# Side-chain chemistry of a minibinder for a mycobacterial SRPBCC protein

The starting design was a three-helix minibinder of 65 residues, set against a mostly helical site on an SRPBCC family protein from Mycobacteriaceae.

Target: MANYIAKTLVVVAGLLGLRQYYRNWGTTKGECEQPLPGDDLVRAPASQTTEGVWVNAPSDVVWAELLRTLRDRAHVGRRLGVVVQMADISEGNHIVLQSTPTGLHAGSTWSVSVIPHGIDRCRILLRGRIGLRHPGQVVGVELSGPLRAIATRAMLRGVRRRVERISSTQRTRQ

Starting design: PKGNVSLPELMRRALAKLIYDFLDPDDDDASYYAATADLSDEERERFDELENAFSSLIFAFAHAV

In the binder's first helix, Phe22 lay against a largely nonpolar target patch around Ala149 and Ile150. Its third helix covered target Val76, Leu80, Trp110 and Leu147, while binder Asp21, Asp28 and Glu51 formed salt bridges with target arginines. Every structure and effect described here came from computational prediction, not measurement.

## Round 1: D48N

Binder Asp48, in the third helix, grazed target Arg161 and Arg165. Replacing it with asparagine was computed to be neutral. The amide made no lasting contact, suggesting that the charge had contributed little. Asp48 stayed.

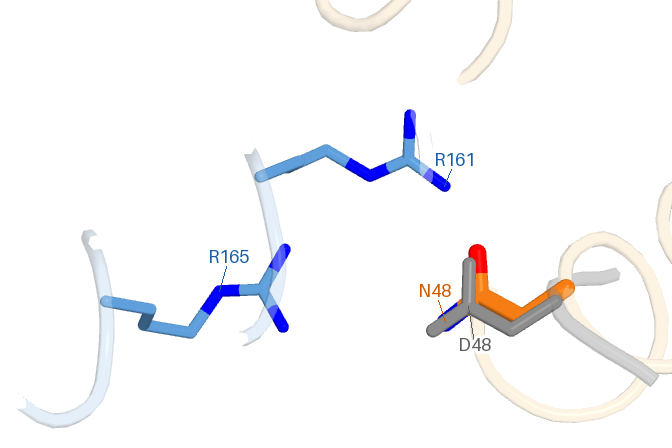
D48N beside target Arg161 and Arg165, with the old side chain gray, the new one orange and target residues blue. Here and below, any dashes link polar atoms that lie close in one sampled model; only those that persist from model to model count as bonds in the text.

## Round 2: F22Y+L57V

Binder Phe22 rested against target Leu18, Tyr22, Pro146, Ala149 and Ile150, and binder Leu57 against target Val76 and Leu80. Substituting tyrosine and valine, respectively, made little computed difference. Both touched fewer residues, perhaps offset by a new salt bridge from binder Asp29 to target Arg160. Neither was kept.

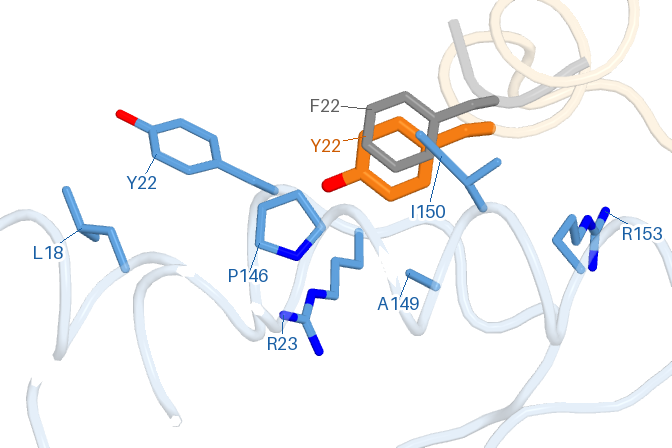
F22Y among target Leu18, Tyr22, Pro146, Ala149 and Ile150.

## Round 3: L18V

In the first helix, binder Leu18 only brushed target Ile150 and Ala154. Shortening it to valine was computed to be favorable, and L18V was carried forward. Val18 settled against Ala154, and binder Ile58 and Asp29 reached target Ala151 and Arg160, respectively. The smaller side chain probably let the helices sit closer.

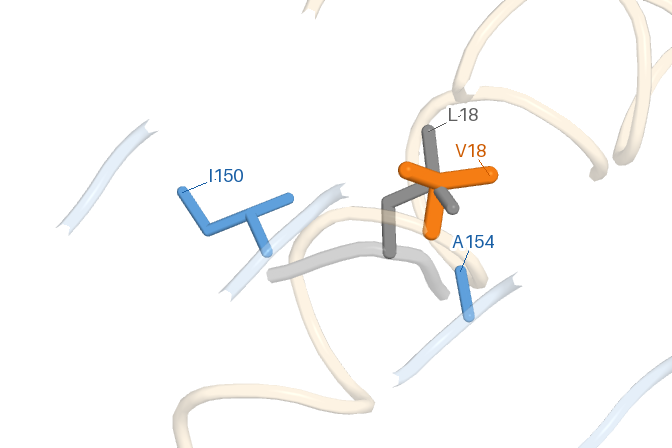
L18V beside target Ile150 and Ala154.

## Round 4: D28E

Binder Asp28, in the second helix, lay against target Arg157 and formed salt bridges with Arg160 and Arg161. Glutamate here was computed to be strongly unfavorable and was dropped. The variant could not be placed reliably, so its contacts were unknown. Since the charge was unchanged, the extra methylene may have misplaced the carboxylate.

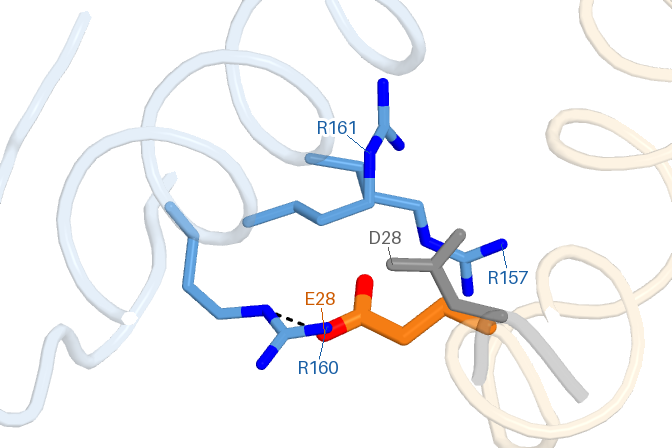
D28E with target Arg157, Arg160 and Arg161.

## Round 5: R44D

Binder Arg44, in the third helix, sat near the like charge of target Arg165. Reversing its charge with aspartate was computed to be highly unfavorable, so Arg44 remained. Asp44 did pair with Arg165, but the binder's acidic stretch rearranged its contacts, and Asp28 lost target Arg157 and Arg160. An attractive local pairing apparently disturbed a more valuable network.

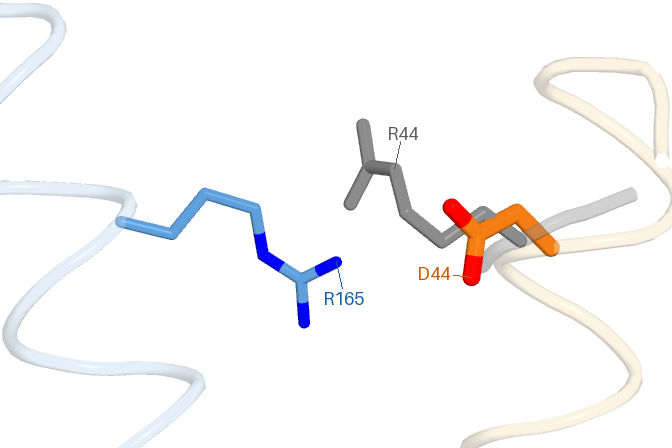
R44D beside target Arg165.

## Round 6: D29Q+S55W

Glutamine replaced binder Asp29, which paired with target Arg160, and tryptophan replaced binder Ser55, which hydrogen-bonded to target Arg73 and touched Ala151. Together they were computed to be strongly unfavorable and were discarded. No dependable binding arrangement emerged. Crowding by the indole ring, the lost charge, or both could have been responsible.

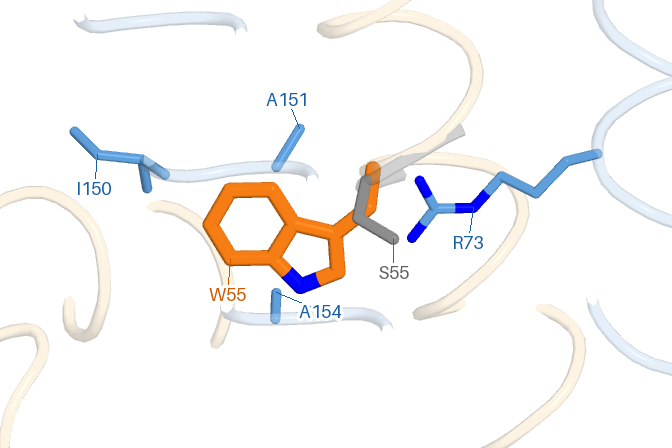
S55W among target Arg73, Ile150, Ala151 and Ala154.

## Round 7: V18I

Binder Val18, nestled against target Ala154, was enlarged to isoleucine. The computed effect was very unfavorable, and valine stayed. Ile18 still touched Ala154, but binder Asp28 lost both salt bridges. One added carbon may have been enough to shift the binder along the target helix.

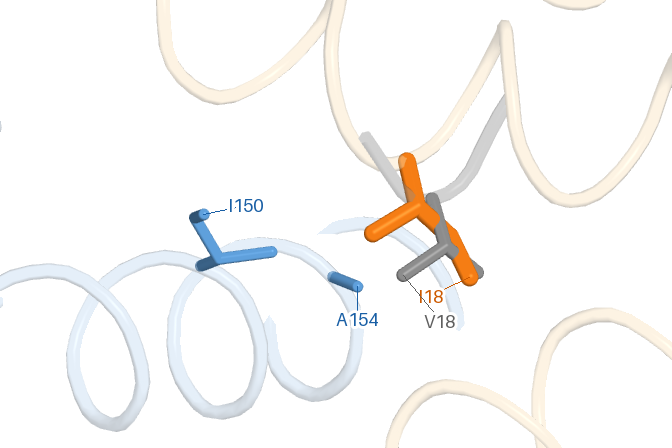
V18I beside target Ile150 and Ala154.

## Round 8: A16I+R44I

Isoleucine replaced both binder Ala16, which had no regular target contact, and binder Arg44, near target Arg165. The pair was computed to be unfavorable and was not kept. Ile16 found no partner, Ile44 skimmed Arg165, and binder Asp28 again lost target Arg157 and Arg160. The resemblance to round 5 pointed toward position 44, although the two substitutions were not separated.

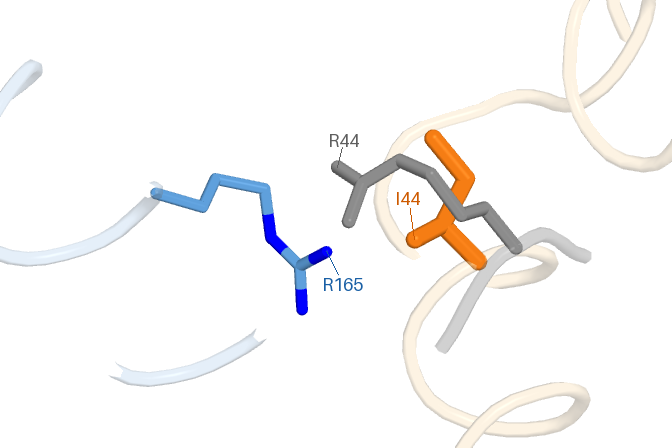
R44I beside target Arg165.

## Round 9: E51H

From the third helix, binder Glu51 formed a salt bridge with target Arg161. Histidine in its place was computed to be favorable and entered the best design so far. His51 lay against target Ala154, as did binder Asp21. Covering this small nonpolar residue seemed worth more than pairing with an arginine that binder Asp28 already engaged.

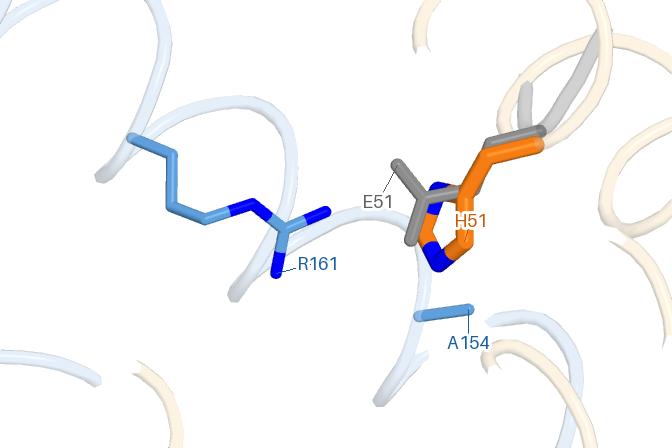
E51H with target Ala154 and Arg161.

## Round 10: V65L

The binder's terminal Val65 lightly touched target His105. Leucine there was computed to be neutral, and valine was retained. Leu65 made only glancing contacts with target Leu104, His105 and Leu147, probably burying too little surface to matter.

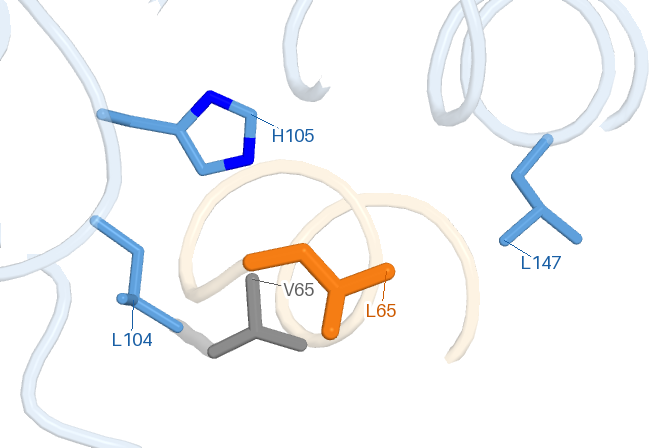
V65L near target Leu104, His105 and Leu147.

## Round 11: N52A

Binder Asn52, in the third helix, skimmed target Thr69, Asp72 and Arg73. Trimming it to alanine left the computed outcome about the same, so Asn52 stayed. Ala52 had no steady partner, and nearby contacts with Arg73 were reshuffled. The amide appeared dispensable.

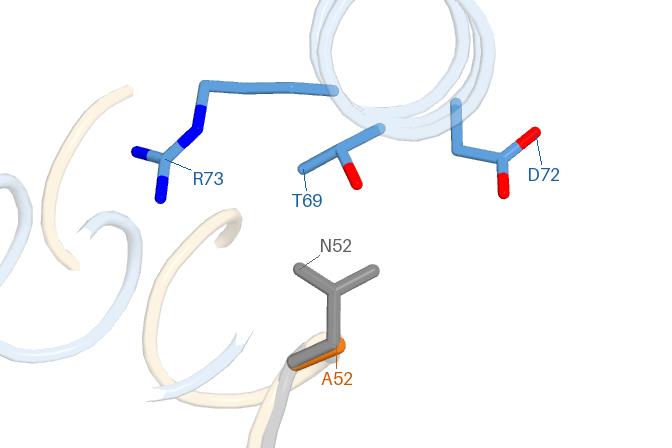
N52A near target Thr69, Asp72 and Arg73.

## Round 12: A53Y+V65L

Binder Ala53, in the third helix, lacked a stable target contact, and binder Val65 brushed target His105. Changing them to tyrosine and leucine was computed to be favorable, and both were carried forward. Tyr53 reached target Val76, while Leu65 met target Ser144. Because V65L alone had been neutral on the same design, the gain probably came from the ring covering nonpolar Val76, alone or together with the leucine.

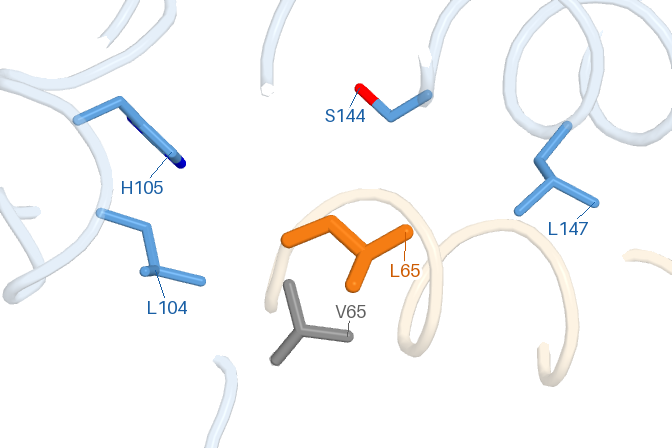
V65L with target Leu104, His105, Ser144 and Leu147.

## Round 13: Y20F+S55I

Phenylalanine replaced binder Tyr20, a first-helix residue grazing target Arg157, and isoleucine replaced binder Ser55, hydrogen-bonded to target Arg73. This combination was computed to be strongly unfavorable and was set aside. Phe20 still grazed Arg157. Ile55 touched target Arg73, Ala151 and Ala154 but made no hydrogen bonds, and binder Val18 and Ile19 lost their packing. Bulk at position 55 may have displaced the first helix, though Y20F could have contributed.

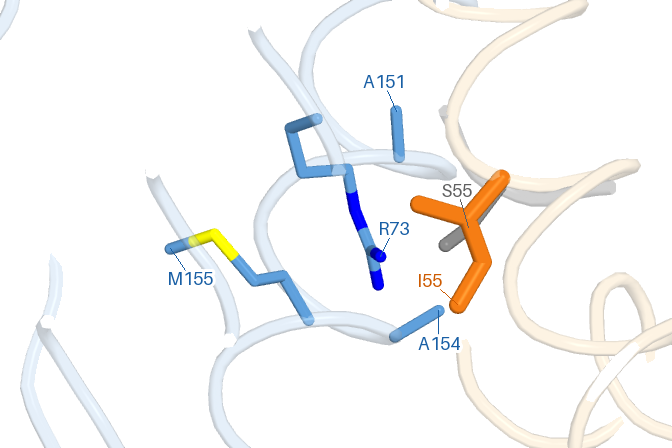
S55I among target Arg73, Ala151, Ala154 and Met155.

## Round 14: H63Q

Near the end of the third helix, binder His63 touched target Val82 and made a backbone hydrogen bond to target His105. Glutamine was computed to be favorable and was adopted. Gln63 kept the Val82 contact and hydrogen-bonded to Ser108 in a target strand, while binder Phe59 gained target Arg148. The flexible amide likely suited the serine hydroxyl better than the ring had.

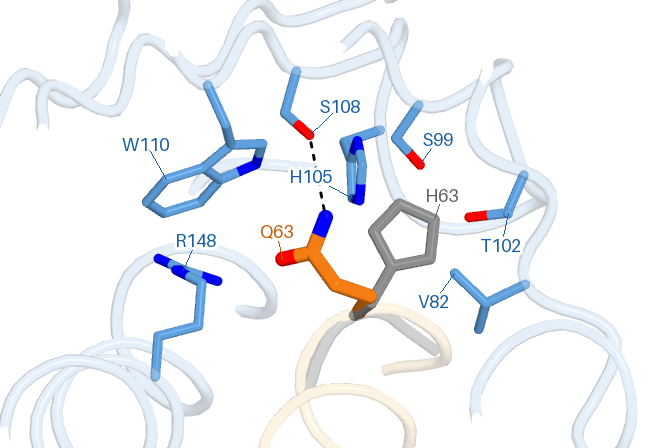
H63Q among target Val82, His105, Ser108 and Arg148.

## Round 15: V18M

Binder Val18, still against target Ala154, was exchanged for methionine. The substitution was computed to be unfavorable and was dropped. Met18 lay on target Ile150 instead, and binder Ile19 lost its contact there. Like leucine and isoleucine, methionine seemed too large for this space.

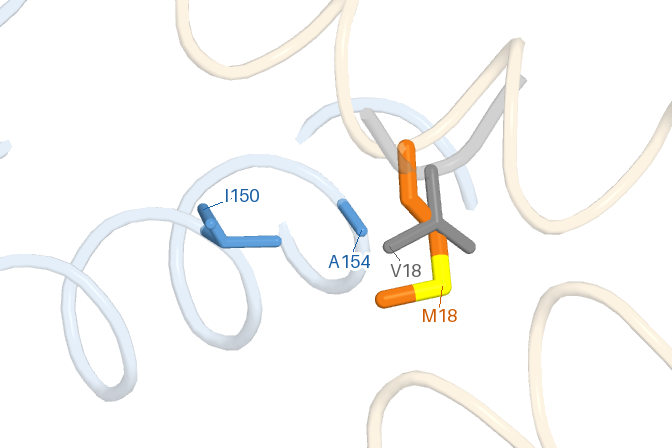
V18M beside target Ile150 and Ala154.

## Round 16: F22R

The ring of binder Phe22 lay against target Leu18, Tyr22, Ala149 and Ile150. Introducing arginine was computed to be unfavorable, so Phe22 remained. Arg22 formed a salt bridge with target Glu51 and a hydrogen bond to the backbone of target Tyr22, but it lost Leu18 and approached positively charged target Arg153. Repulsion and the cost of placing a charge on a nonpolar patch probably outweighed the new bonds.

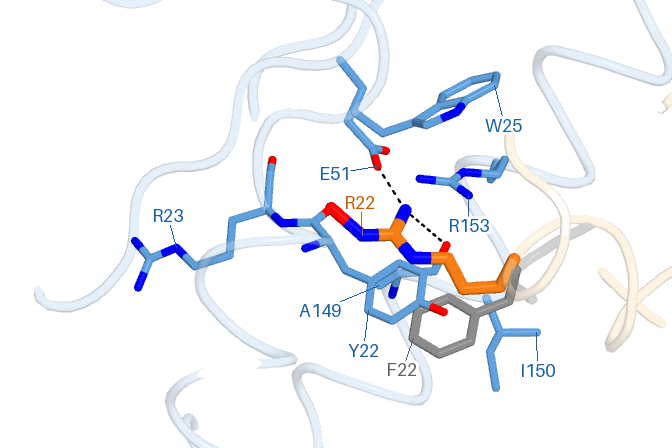
F22R among target Tyr22, Glu51, Ala149, Ile150 and Arg153.

## What the target wants from a binder

The best design overall carried L18V+E51H+A53Y+H63Q+V65L. It was computed to be far more favorable than the start, with a confidently predicted interface.

Final design: PKGNVSLPELMRRALAKVIYDFLDPDDDDASYYAATADLSDEERERFDELHNYFSSLIFAFAQAL

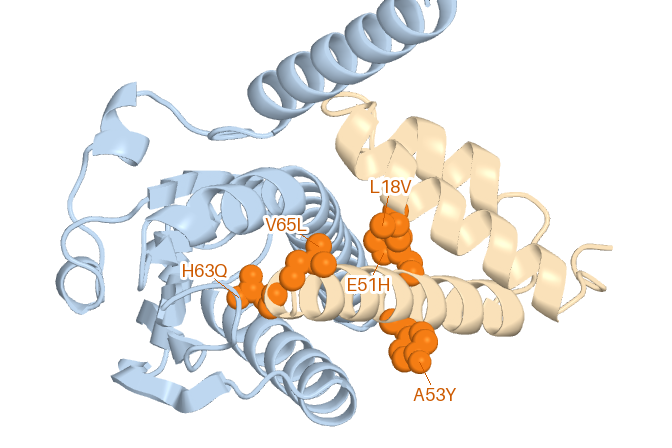
The final complex, with the target pale blue, the binder pale orange and side chains that differ from the start as orange spheres.

The predictions favored close packing around target Ala154, with a compact valine at binder position 18 and histidine at 51. Aromatic rings covered other nonpolar surfaces: binder Phe22 on target Ala149 and Ile150, Tyr53 on target Val76, and the unvaried Phe59 on target Trp110. Among polar contacts, the predictions favored a short acid at binder position 28 for target Arg160 and Arg161, glutamine at 63 for target Ser108, and probably a small hydrogen-bonding residue at 55 for target Arg73.

Binder positions 48, 52 and 65 tolerated the substitutions tried. The predictions disfavored side chains larger than valine at 18, a longer acid at 28, arginine at 22, replacement of Arg44 and, judging only from paired substitutions, bulk at 55. A new salt bridge gave no assurance of a computed gain, particularly when it came at the expense of nonpolar packing or the contacts of binder Asp28.